A phenylalanine on an exposed strand marks this site on a resolvase-like protein from Amycolatopsis, with a short helix and an acidic side chain close by. The binder was a nanobody, and both chains are numbered sequentially. All structures and binding outcomes here were predicted from modelled interfaces, not measured.

Target: MADNSYPDLCDLRDRLATLPLPKLAASKPPAVYGYVRTAVFDMAYADGCTDLLRDWSQREGWRLGGVFRDLGVLGSVLERPGFTGLLDVLRLPDSTAALVLTNRHLSDSNSVAAHLTQTIRRTGATLRVLADVIEANGVCEP

Starting nanobody: QVQLQESGGGLVQAGGSLRLSCAASGSISSDDIMGWYRQAPGKQREFVAISHGGSTIEAGSVKGRFTISRDNAKNTVYLQMNSLEPEDTAVYYCNVVKGYNRYWGQGTQVTVSA

At the start, the binder's CDR2 covered that phenylalanine, Phe68, with Ile50, His52 and Ile57. Framework Phe47 lay against target Val89 and Leu92, while framework Tyr37 and CDR3 Arg102 met target Asp88 through a hydrogen bond and a salt bridge.

The first step was G53Y/Y100L. Binder Gly53, in CDR2, only grazed target Arg69, and Tyr100, in CDR3, rested on target Glu79. By the model's reckoning, the variant was a stronger binder than the start, and it was carried forward. Tyr53 reached target Met43, Arg69 and Leu71, while Leu100 touched Leu78 and Glu79. The new ring probably covered surface that glycine had left bare, though either change could have contributed.

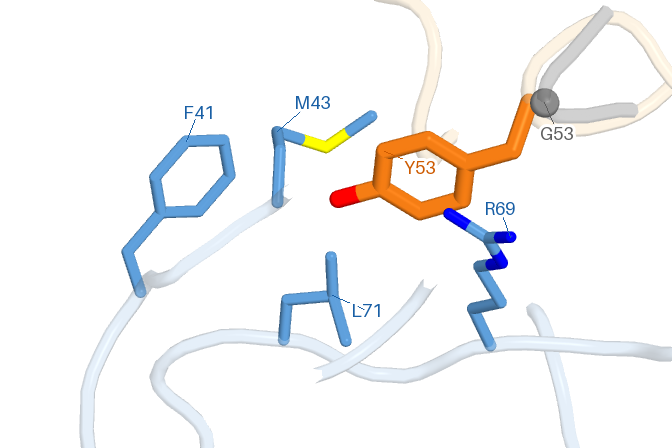
G53Y beside target Met43, Arg69 and Leu71, with the old side chain gray, the new one orange and target residues blue. The close-ups each come from a single predicted structure, whose polar contacts are dashed; some don't hold up in repeat predictions, and the text doesn't count them.

Y53L/G99K replaced that ring along with CDR3 Gly99, which skimmed the target from Glu79 to Pro81. Against the best design so far, it was predicted to be far weaker. The model could not place the binder reliably, so there were no contacts from which to apportion blame.

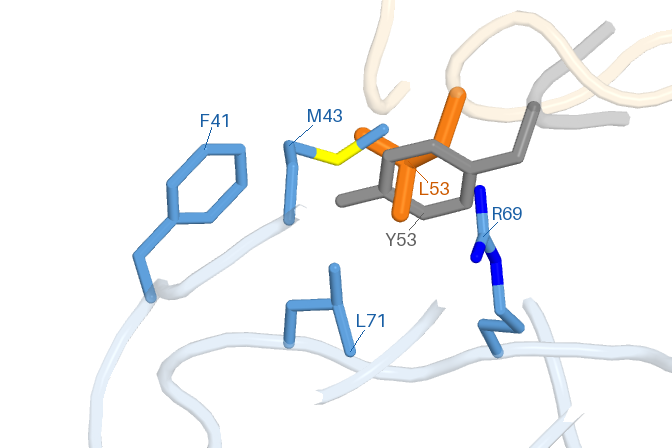
Y53L with target Phe41, Met43, Arg69 and Leu71.

I57V trimmed a CDR2 side chain that lay against target Tyr33, Gly66, Phe68 and Val89. The modelled grip tightened, and the change was kept. Val57 retained only Tyr33 and Val89; elsewhere, binder Ile50 gained target Val89 and binder Leu100 lost target Leu78. Removing one carbon may have let neighbouring hydrophobic groups settle together more comfortably.

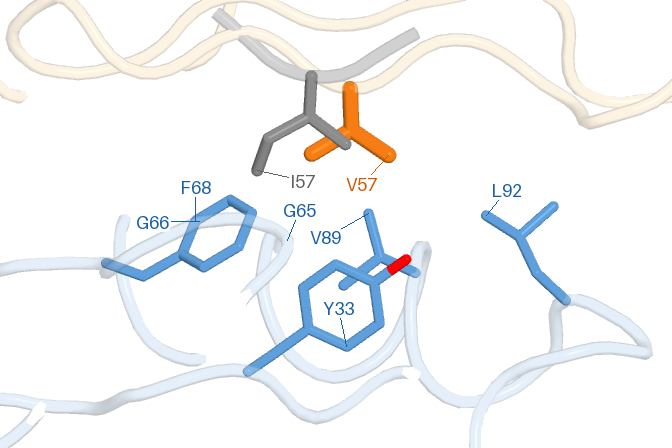
I57V among target Tyr33, Gly66, Phe68 and Val89.

Y53H put a smaller, more polar ring in place of the tyrosine, which now rested on target Arg69 and Leu71. The model judged this a far weaker binder than the best design so far. His53 kept only Arg69. Binder His52 also picked up Arg69, but binder Ile33 lost target Phe68 and Gly85, and binder Val97 lost target Thr84. The tyrosine therefore seemed to help seat the wider interface.

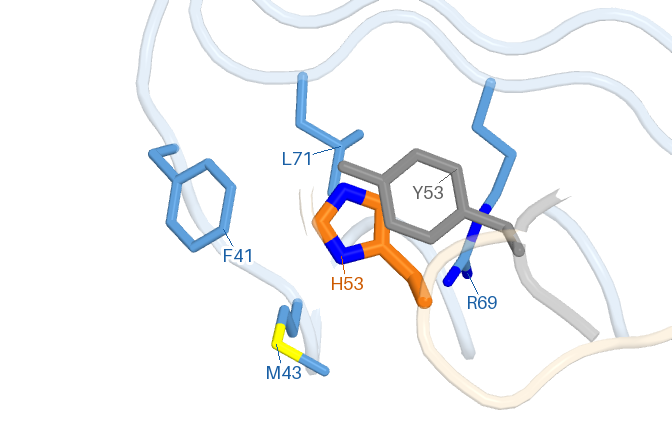
Y53H near target Met43, Arg69 and Leu71.

G99Y added a ring where the binder's glycine brushed target Glu79 and Pro81. Compared with the best design so far, predicted binding was weaker. Tyr99 made only glancing contact with Pro81, so its bulk bought no real packing and perhaps cost the loop a conformation that glycine allowed.

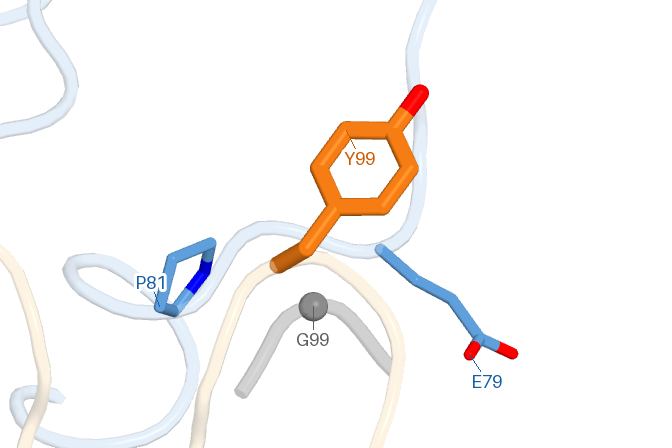
G99Y beside target Glu79 and Pro81.

Y53V/G99D exchanged the ring on target Arg69 and Leu71 for a short branched group, and the glycine near target Glu79 for an acid. The computed grip loosened greatly, and no dependable binding geometry emerged. Lost reach and repulsion from Glu79 were both plausible causes.

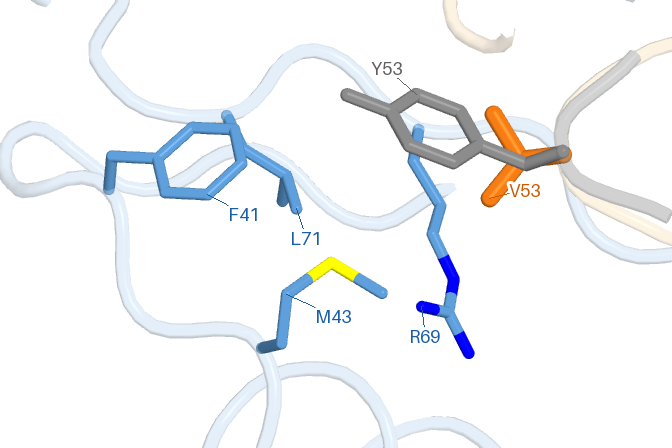
Y53V, overlaid on the earlier design's pose, with target Met43, Arg69 and Leu71.

Y53G/L100P removed the same ring and put proline where binder Leu100 leaned on target Glu79. In the model, this was a much weaker binder than the best design so far. Neither new residue held a lasting contact, and the nanobody shifted, pulling its Ile33 off target Phe68 and Gly85 and its Val57 off target Tyr33. Giving up support in two loops at once probably let it move.

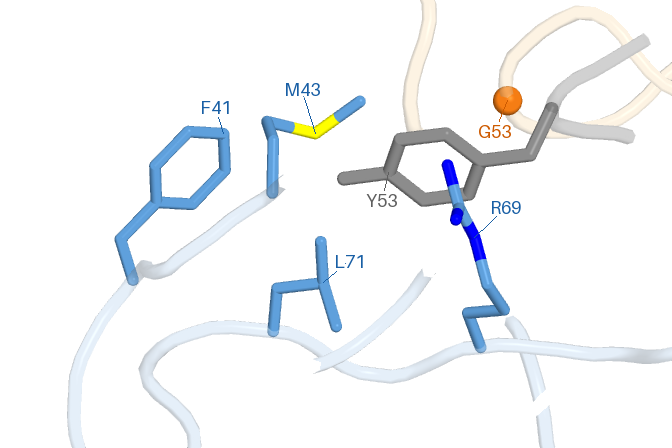
Y53G with target Phe41, Met43, Arg69 and Leu71.

I50L/Y53V altered two CDR2 residues: Ile50, on target Phe68, Gly85 and Val89, and Tyr53, on Arg69 and Leu71. Set against the best design so far, it came out far weaker in the prediction. Leu50 kept the isoleucine's partners, whereas Val53 scarcely reached Arg69. That pointed toward the missing ring, without clearing the leucine.

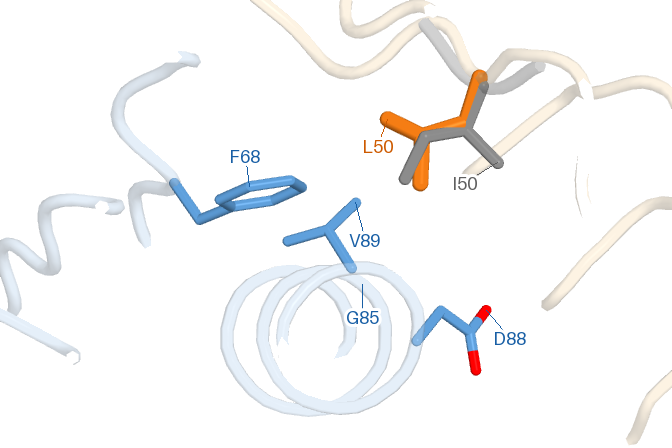
I50L among target Phe68, Gly85, Asp88 and Val89.

T56S/A59F changed two marginal CDR2 residues, Thr56 just touching target Gly65 and Ala59 just touching target Leu92. The predicted grip slackened sharply. With no trustworthy placement of the binder, contacts could not explain why, although phenylalanine may have been too large for the space.

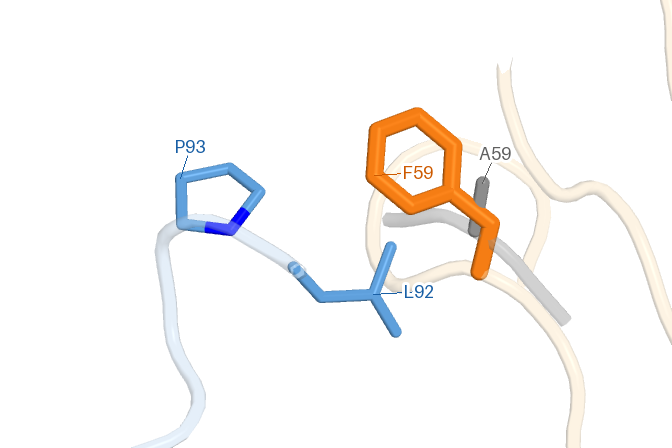
A59F beside target Leu92 and Pro93.

Y53D put a carboxylate where the binder's ring lay on target Arg69 and Leu71. The model rated it a far weaker binder than the best design so far and found no convincing pose. An arginine nearby did not make an acid useful, presumably because this patch needed a broad surface to lie against the side chains.

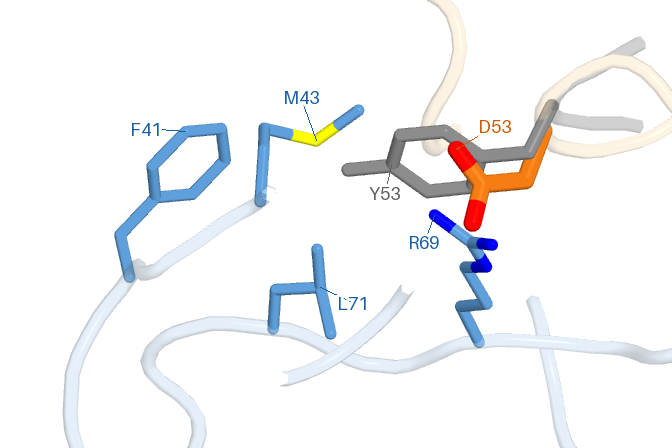
Y53D, superimposed on the earlier design's pose, with target Met43, Arg69 and Leu71.

Y53H/G99A combined histidine at that same patch with a methyl group on the glycine skirting target Glu79 and Pro81. Relative to the best design so far, expected binding was much weaker. No reliable complex was obtained. Histidine alone had already been costly, so this said little about alanine.

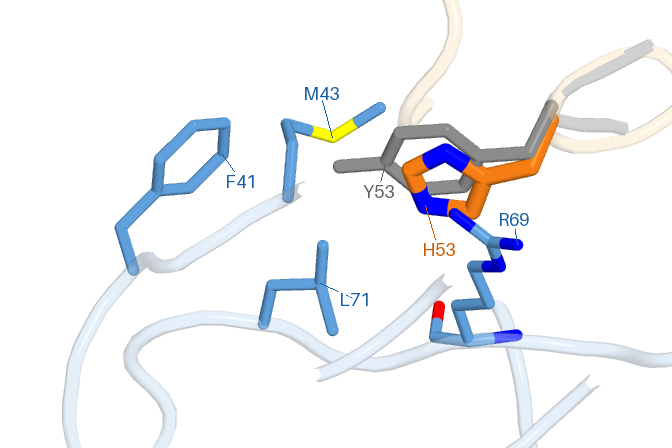
Y53H, placed on the earlier design's pose, with target Met43, Arg69 and Leu71.

G99H changed only the binder's glycine beside target Glu79 and Pro81. The modelled grip loosened. Like tyrosine before it, His99 merely grazed Pro81, again suggesting that a ring burdened the loop without finding a partner.

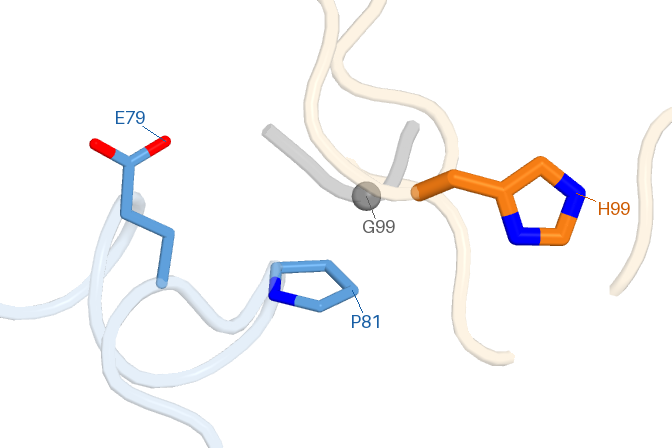
G99H near target Glu79 and Pro81.

Y53S/S55N replaced the ring on target Arg69 and Leu71 together with CDR2 Ser55, which hydrogen-bonded to the backbone of target Val67. The calculation made this a far weaker binder than the best design so far. Its position on the target was uncertain, but both changes could have disturbed the fit of CDR2 along the strand.

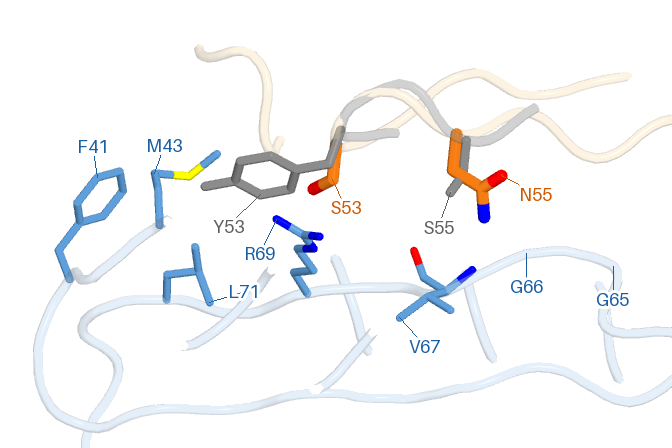
Y53S/S55N, overlaid on the earlier design's pose, with target Gly66, Val67, Arg69 and Leu71.

I33T/G54D changed CDR1 Ile33, which contacted target Phe68, Pro81 and Gly85, and CDR2 Gly54, which had no consistent partner. Against the best design so far, the variant was predicted to be stronger, and both changes were kept. Thr33 hydrogen-bonded to the backbone of Pro81, while Asp54 remained unengaged. Binder Phe47, His52 and Ser55 gained packing against target Asp88, Arg69 and Gly66 respectively, although binder Ile50 lost Val89 and Tyr53 lost Leu71. The new hydrogen bond was an attractive explanation, but neither change was tested alone.

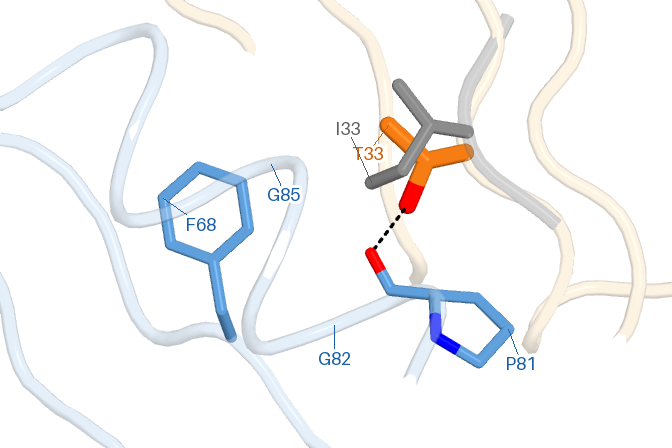
I33T among target Phe68, Pro81, Gly82 and Gly85.

T33W/I50L replaced the threonine bonded to target Pro81 and the isoleucine on target Phe68 and Gly85. The computed grip loosened substantially. Trp33 lay on Gly85 without the hydrogen bond, and Leu50 kept only Phe68. Binder Val57 traded target Val89 for Phe68, and binder Ser55 came off Gly66. The indole may have crowded the helix, or leucine's different branching may have upset the packing.

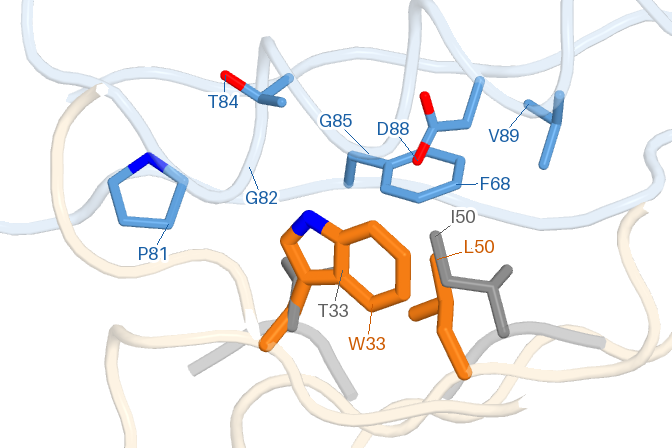
T33W/I50L with target Phe68, Pro81, Gly85 and Val89.

The best design overall carried I33T/G53Y/G54D/I57V/Y100L and was predicted to bind far better than the start, with a confidently modelled interface.

Final nanobody: QVQLQESGGGLVQAGGSLRLSCAASGSISSDDTMGWYRQAPGKQREFVAISHYDSTVEAGSVKGRFTISRDNAKNTVYLQMNSLEPEDTAVYYCNVVKGLNRYWGQGTQVTVSA

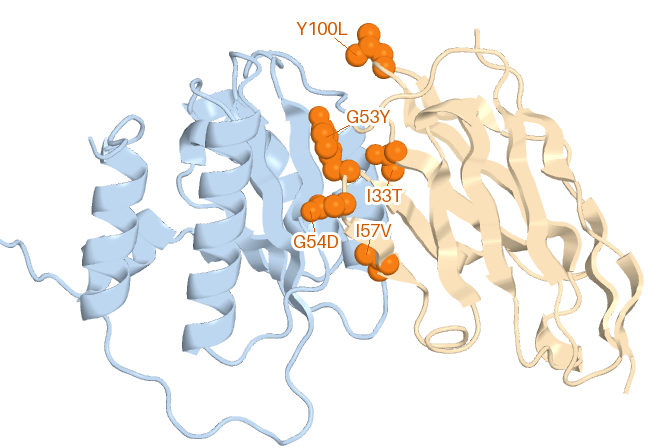
The whole final complex, with the target pale blue, the binder pale orange and side chains that differ from the start as orange spheres.

For this target, the predictions favored a CDR2 fitted closely to the strand: binder Ile50 and His52 over target Phe68, Ser55 and His52 bonding to the backbone of Val67 and Arg69, and a compact Val57 against target Tyr33 and Val89. The clearest preference was for Tyr53 on target Met43 and Arg69, since every variant that replaced it fared far worse. Along the helix, the favored design had a small polar Thr33 at the backbone of target Pro81, hydrophobic Phe47 and Val97 alongside, and Tyr37 and Arg102 engaging target Asp88, though those four were never varied. Binder Leu100 covered target Glu79 in the adjoining loop. The predictions argued against smaller or acidic residues at binder position 53 and rings in place of Gly99 and, less certainly because those changes came in pairs, against bulky aromatics at 33 or 59, leucine at 50 and proline at 100.